Biochemist: What is the target, and where does the binder sit?

Structural biologist: It is a YbaB/EbfC family DNA-binding protein from Mycobacterium. A two-helix minibinder lies along its helices and against a short loop. Every structure and outcome here is computed, with no experiment behind it.

Biochemist: The target sequence is: MTEAGTNRVGNRFDTAMSDDEYTAAFLKQTEMVQAAVAAFHADCERRSEELGPFGDDVQATLNRDGHLEDLYIDPTALTRYTHLELEDVITDALRGGAERLGAVLVETWHDHYEAENSPIRELLEE

The starting binder is: SLRALLRLFLNNGFFYLFFGLLEELQEALEELKEAVEAKDEEKVVEKVEEIIEIAEEFRRFARRFRRRR

Co-folded model of the target and the binder:
């Protein structure tokens, strides 16, 4: 039987989590999100750095920021393509490299954000 | 053509901004932690709102790439 004011259950409500206990729980959750974001960041760096050159006759090497670090052009391509064709092949290699890098980063985001019980998703969906 | 190369260059700026947003998120989380420890309620609300905005920017970046799901 439950009575207001004198019920041990009612008095136990007064012994529920204090403001300090709620703060500590929130801080712990924040630290879990912080660790998850750090893991996501490291994974993005790892996957982006593992990518090699992209392309065939023209091979583009992009860094994690998408900046061109190196461009290789097969010497036979210089005689097989017109200037306009070579421009297009170079553009395609750069675009393909950038699209591959972008896909890796988006996939990494999905792996971490969409994961079951993701701390990042839990915090941001409040 | 030069226009095509410029458009590609602008798209590559996306990756620079992506890692910048990630660093901003990490900094905002550290500041949130500090605000919680200091019991600064106004700062806590401010940082949570910042983090939500950064997450929305991440979602917009993810949607920009047409990767099959």
């Amino acid at each position: 039987m439950t009575e207001a004011g004198t019920n041990r259950v009612g008095n136990r409500f007064d012994t529920a989590m204090s403001d300090d206990e709620y703060t500590a729980a929130f801080l712990k959750q924040t630290e879990m999100v912080q660790a998850a974001v750090a893991a996501f960041h490291a994974d993005c760096e790892r996957r982006s750095e593992e990518l090699g050159p992209f392309g065939d006759d023209v091979q583009a090497t992009l860094n994690r920021d998408g900046h061109l670090e190196d461009l290789y052009i097969d010497p036979t391509a210089l005689t097989r393509y017109t200037h306009l064709e070579l421009e297009d092949v170079i553009t395609d290699a750069l675009r393909g490299g950038a699209e591959r890098l972008g896909a890796v980063l988006v996939e990494t985001w999905h792996d971490h954000y969409e994961a079951e019980n993701s701390p990042i998703r839990e915090l941001l969906e409040e | 053509s030069l226009r095509a190369l410029l458009r590609l260059f602008l798209n590559n700026g996306f990756f620079y901004l992506f890692f910048g947003l990630l660093e901003e998120l990490q900094e905002a989380l550290e500041e949130l932690k500090e605000a919680v420890e200091a019991k600064d309620e106004e700062k806590v609300v401010e940082k949570v709102e910042e983090i939500i905005e950064i997450a929305e920017e991440f979602r917009r970046f993810a949607r920009r790439f047409r990767r099959r799901r």

Each step mutates the incumbent, the best design so far. How do L32W, I52H and R67K change affinity?

Structural biologist: They probably leave it unchanged, so the incumbent stays. Binder W32 keeps leucine's contacts with target F26 and T30 and adds Q29, V33 and L123, while H52 hydrogen-bonds to the target's L123 backbone. The extra contact brings no evident benefit.

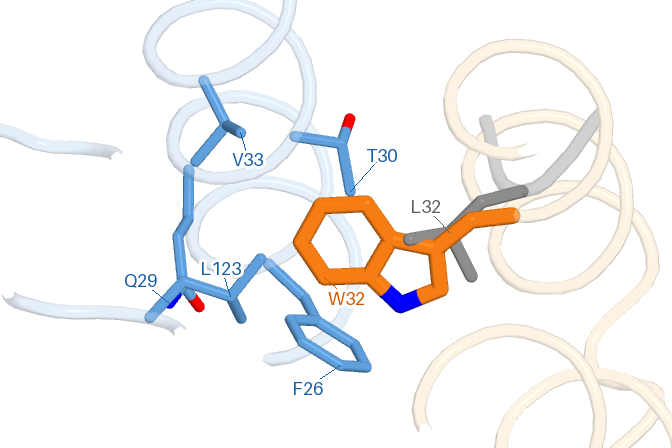
L32W beside target F26, Q29, T30, V33 and L123, with the old side chain gray, the new one orange and target residues blue. Here and below, any dashes link polar atoms that lie close in one sampled model; some don't hold up in repeat predictions, and the text doesn't count them.

Biochemist: Do L8F, E30K and V48Y make a better or worse binder?

Structural biologist: Neither; it is predicted to stay comparable. Binder F8 trades target L94 for A98, and Y48 rests against target L123, but K30 gives up a hydrogen bond to target Q34. None is kept.

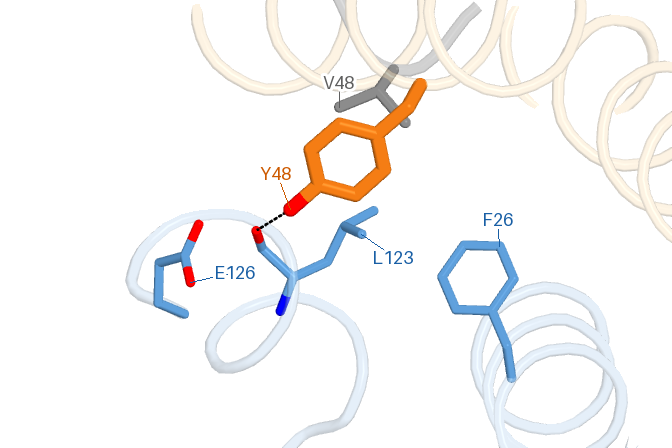
V48Y with target F26, L123 and E126.

Biochemist: What are Y16H, F19D and R59Y likely to do to binding?

Structural biologist: Likely diminish it greatly, so they are dropped. Binder F19 nestles among target H41, C44, R64 and L105. Aspartate forms a salt bridge with R64, but abandons that packing and sits near the like-charged D65, a plausible cost. Binder Y59 also loses arginine's hydrogen bond to target Y113.

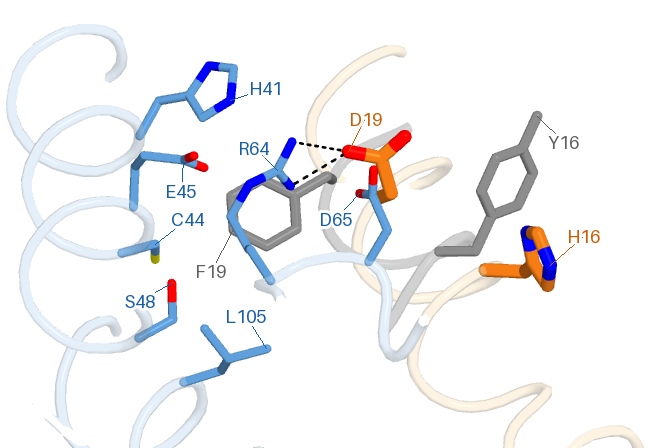
F19D and Y16H with target H41, C44, R64, D65 and L105.

Biochemist: Would F15Q, I51Y and R67F be a gain or a loss?

Structural biologist: A large predicted loss, and we discard them. Binder F15 occupies a pocket between the target's loop, at D65 and G66, and its helix, at A98, L101, G102 and L105. The mutant has no reliable placement, so I cannot say which mutation is responsible.

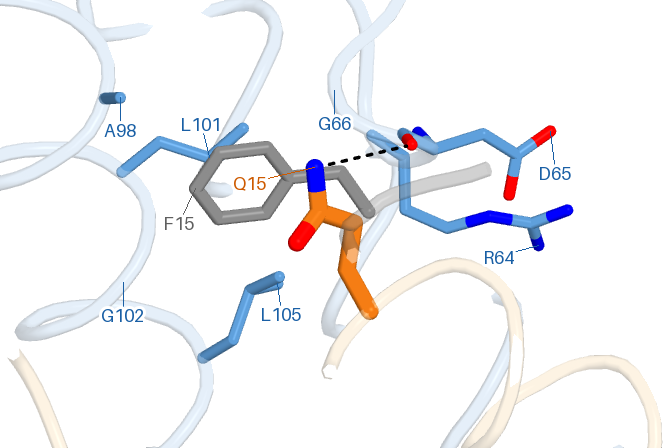
F15Q with target D65, G66, L101 and L105.

Biochemist: Would L8E, F15N and L22S strengthen the grip?

Structural biologist: No, the modelled grip is far weaker, and the incumbent stands. These binder positions all turn polar, where L8 had met target L94 and L22 had met target F40 and H41. Perhaps too much hydrophobic surface goes at once, but the pose is too uncertain to tell.

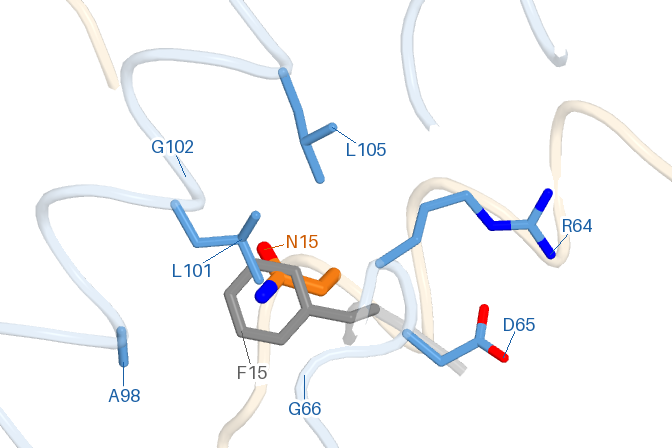
F15N with target D65, G66, A98 and L101.

Biochemist: How does F15N with I52V and F65V affect affinity?

Structural biologist: It probably changes little, and nothing is adopted. Binder N15 hydrogen-bonds to the target's R64 backbone and still touches D65, L101 and L105, while V65 retains target V106 but loses G102. So asparagine at 15 need not wreck the modelled interface.

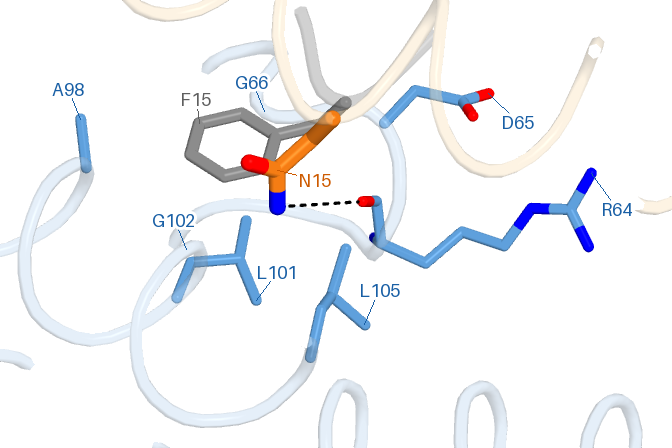
F15N with target R64, D65, L101 and L105.

Biochemist: Is the binder better or worse with L2A, N12H and I51V?

Structural biologist: Better, by prediction, and this becomes the incumbent. Binder position 12 exchanges a hydrogen bond to the target's G66 backbone for packing against H67. A2 has no lasting contact and V51 only grazes target L123, though nearby binder I52 and E56 settle against target L123 and L124. No single mutation can take the credit.

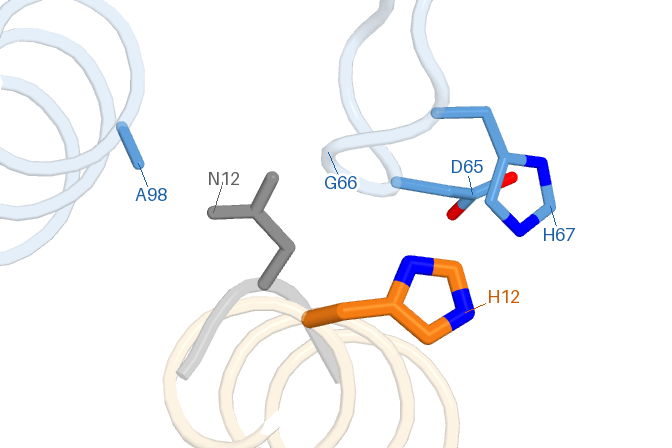
N12H with target D65, G66 and H67.

Biochemist: What should I expect from F15V, L32F and R68K?

Structural biologist: Likely much weaker binding, so they are rejected. Of the target pocket, binder V15 reaches only L105. The binder shifts, and its F18 leaves target C44 and L105, although F32 spreads over target T23, F26, L27 and T30. Valine's short, branched side chain may fit the pocket poorly.

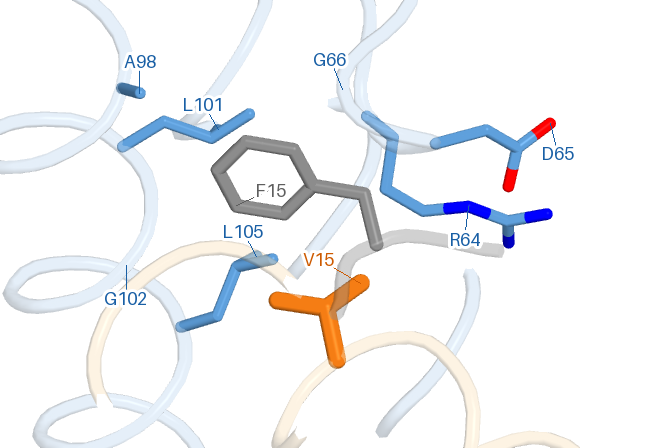
F15V with target D65, L101 and L105.

Biochemist: Are F15I, L29F and K33Y a gain or a loss?

Structural biologist: A heavy predicted loss, leaving the incumbent in place. Besides the pocket residue, they replace binder L29, which lies on target V33, Q34 and V37, and binder K33, which pairs with target E31. No trustworthy pose emerges to explain it.

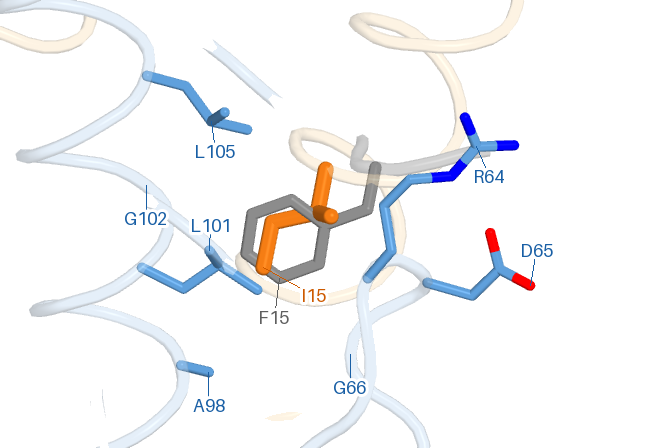
F15I with target D65, G66, L101 and L105.

Biochemist: Would F19W, E56K and R69L tighten the hold?

Structural biologist: Yes, predicted binding strengthens, and all are carried forward. Binder W19 keeps phenylalanine's partners, adds target E45 and hydrogen-bonds to the R64 backbone. Tryptophan offers a broader ring and an NH donor, which seem to suit this partly polar site. K56 and L69 merely brush the target, so W19 is the likeliest contributor, though it is not tested alone.

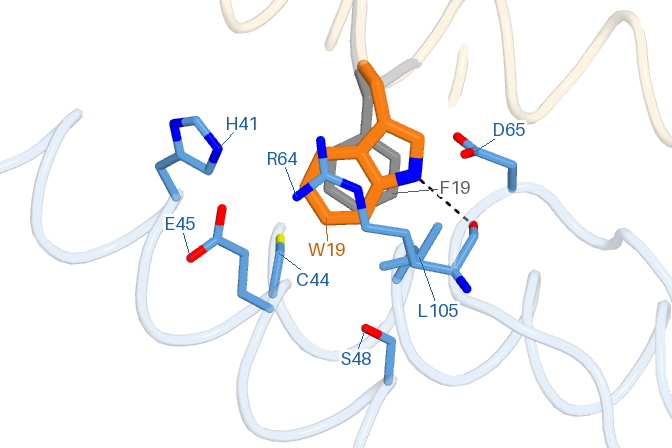
F19W with target H41, C44, E45, R64 and L105.

Biochemist: How do V44I, I52V and F58Q change affinity?

Structural biologist: Probably hardly at all, so the incumbent remains. Binder Q58 surrenders aromatic packing with target F40 and W109 and hydrogen-bonds to Y113, as binder R59 loses its own bond there. The conservative swaps at 44 and 52 preserve contact with target F26 and L123.

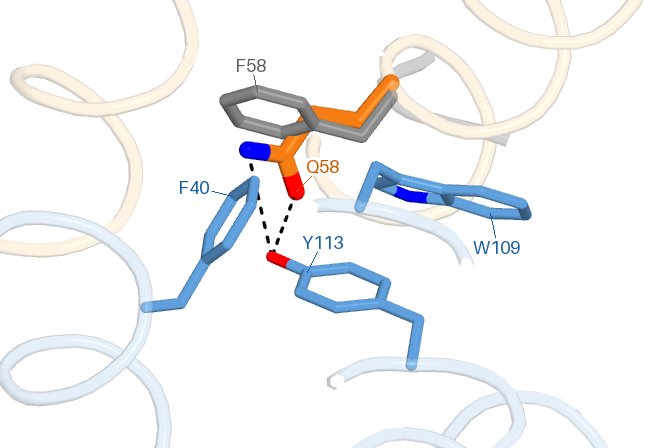
F58Q with target F40, W109 and Y113.

Biochemist: Do E30N, K39R and A62V give a better binder or a worse one?

Structural biologist: A better one in the predictions, and it takes over as incumbent. Binder R39 keeps the salt bridge to target D20 and also lies against D20 and T23. V62, larger than alanine, reaches target V106 as well as W109. Either might outweigh the hydrogen bond to target Q34 that N30 loses.

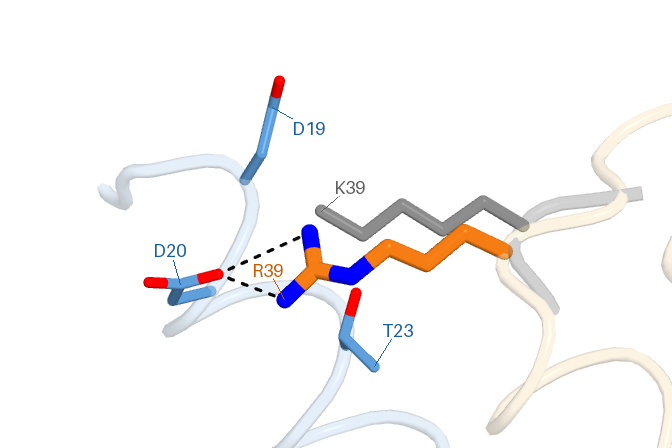
K39R with target D19, D20 and T23.

Biochemist: What is E41F likely to do?

Structural biologist: Likely nothing, and it is not retained. Binder E41 has no stable partner, and phenylalanine only skims target T23, apparently too peripheral to bury much of its ring.

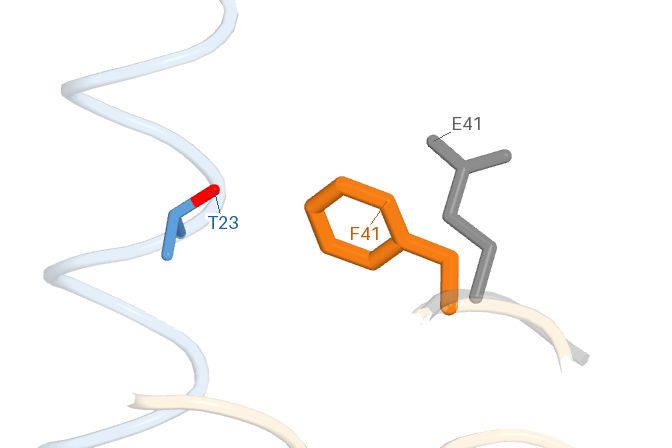
E41F with target T23.

Biochemist: Would N11I, L22G and V44I be a gain or a loss?

Structural biologist: Neither, as modelled, so we keep the incumbent. Binder I11 adds target E99 to its A98 contact, and I44 meets target F26. G22 forfeits leucine's packing on target F40 and H41, so that contact is either dispensable or compensated here.

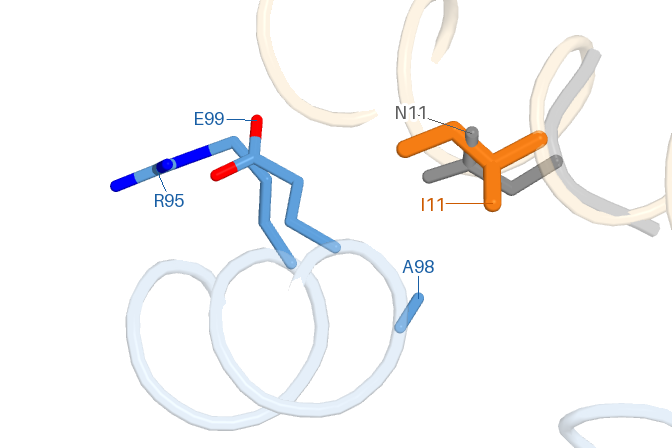
N11I with target R95, A98 and E99.

Biochemist: Would F15Y, L32F and L69M strengthen the grip?

Structural biologist: No, they are predicted to weaken it and are set aside. Binder Y15 keeps most pocket contacts and hydrogen-bonds to the target's A98 backbone, F32 adds target F26, and M69 stays on target A103. Binder K33 slips off target L27, but the contacts give no clear explanation.

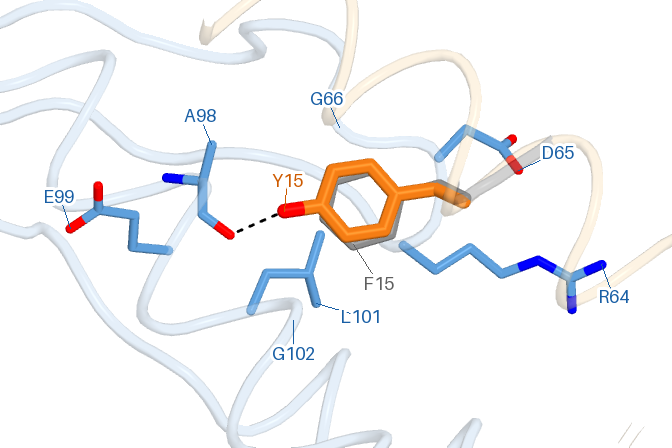
F15Y with target D65, G66, A98, L101 and G102.

Biochemist: How does F15L alone change affinity?

Structural biologist: It probably raises it, giving a new incumbent. Binder L15 touches less of the pocket, just target D65 and L101, yet binder S1, L5 and R7 gain contacts with target D88, T91 and R95. I infer that leucine lets the start of the helix seat better. Size alone cannot explain it, since designs with valine or isoleucine here fare badly, albeit alongside other mutations.

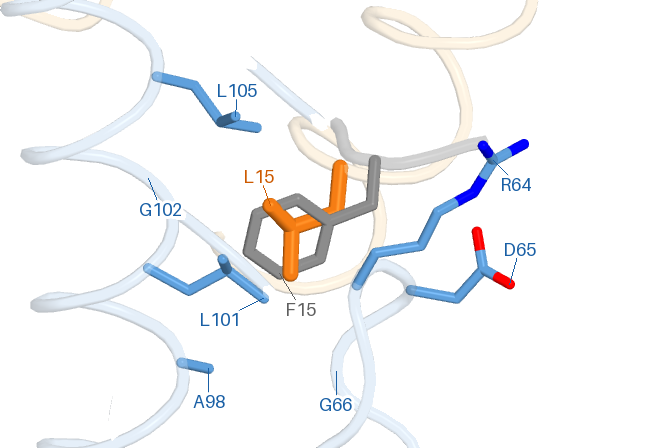
F15L with target D65, L101 and L105.

Biochemist: Better or worse with L15N, Q26E and K33E?

Structural biologist: Worse, the predictions say, so the incumbent holds. Binder N15 hydrogen-bonds to the target backbone at A98 and G102, and E26 preserves glutamine's contacts. E33 gains a hydrogen bond to target Q34 but turns the salt bridge with E31 into a like-charge encounter. That repulsion or the loss of leucine could be responsible.

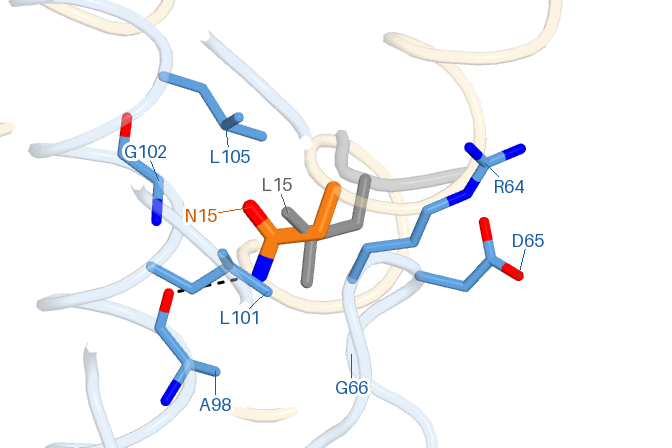
L15N with target A98, L101 and G102.

Biochemist: What is K33Y likely to do on its own?

Structural biologist: Likely very little, and it is not adopted. Binder Y33 replaces the salt bridge to target E31 with a hydrogen bond and lies across L27, T30 and Q34. A positive charge therefore seems optional here.

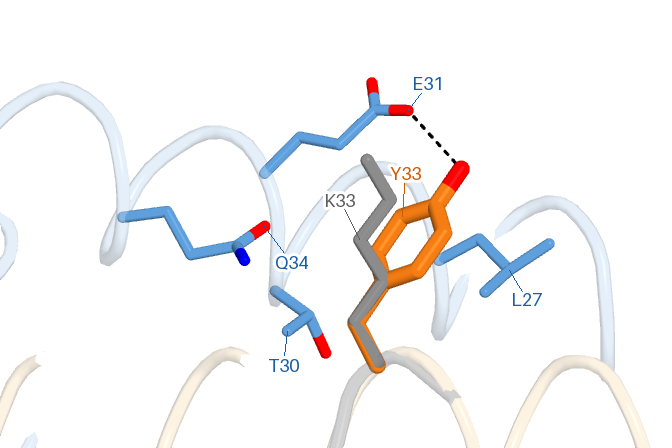
K33Y with target L27, T30, E31 and Q34.

Biochemist: Which design comes out best?

Structural biologist: The one carrying L2A, N12H, F15L, F19W, E30N, K39R, I51V, E56K, A62V and R69L. It has a confident modelled interface and is predicted to bind far better than the start. Its sequence is: SARALLRLFLNHGFLYLFWGLLEELQEALNELKEAVEARDEEKVVEKVEEVIEIAKEFRRFVRRFRRRL

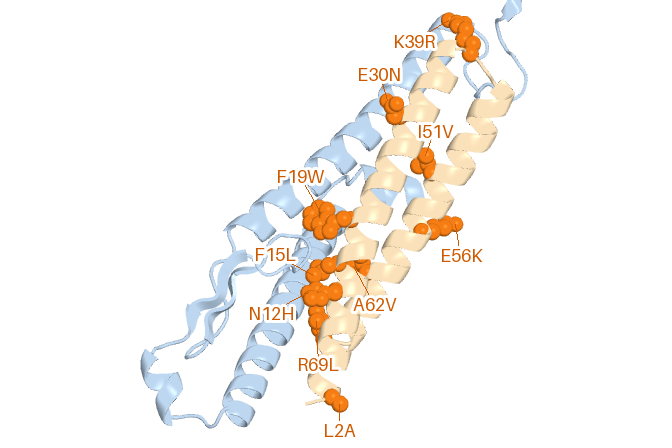
The final complex, with the target pale blue, the binder pale orange and side chains that differ from the start as orange spheres.

Biochemist: So what does this target want from a binder?

Structural biologist: The predictions favor a hydrophobic first helix, with binder L8, L15, F18, W19, L25 and L29 covering target L94, L101, L105, F40 and V37. Leucine at 15 is the only improvement shown in isolation, and position 19 appears to suit a large aromatic that can donate a hydrogen bond. On the second helix, binder V62 and F65 cover target V106, with V62 also on W109. At the edge, binder R39 pairs with target D20, and binder K33 or Y33 with target E31.

Designs with acids at binder 19 or 33, valine, isoleucine, glutamine or tyrosine at 15, or several core positions turned polar are disfavored, though each carries multiple mutations. Extra bulk at binder 32, 41 or 48 brings no predicted reward.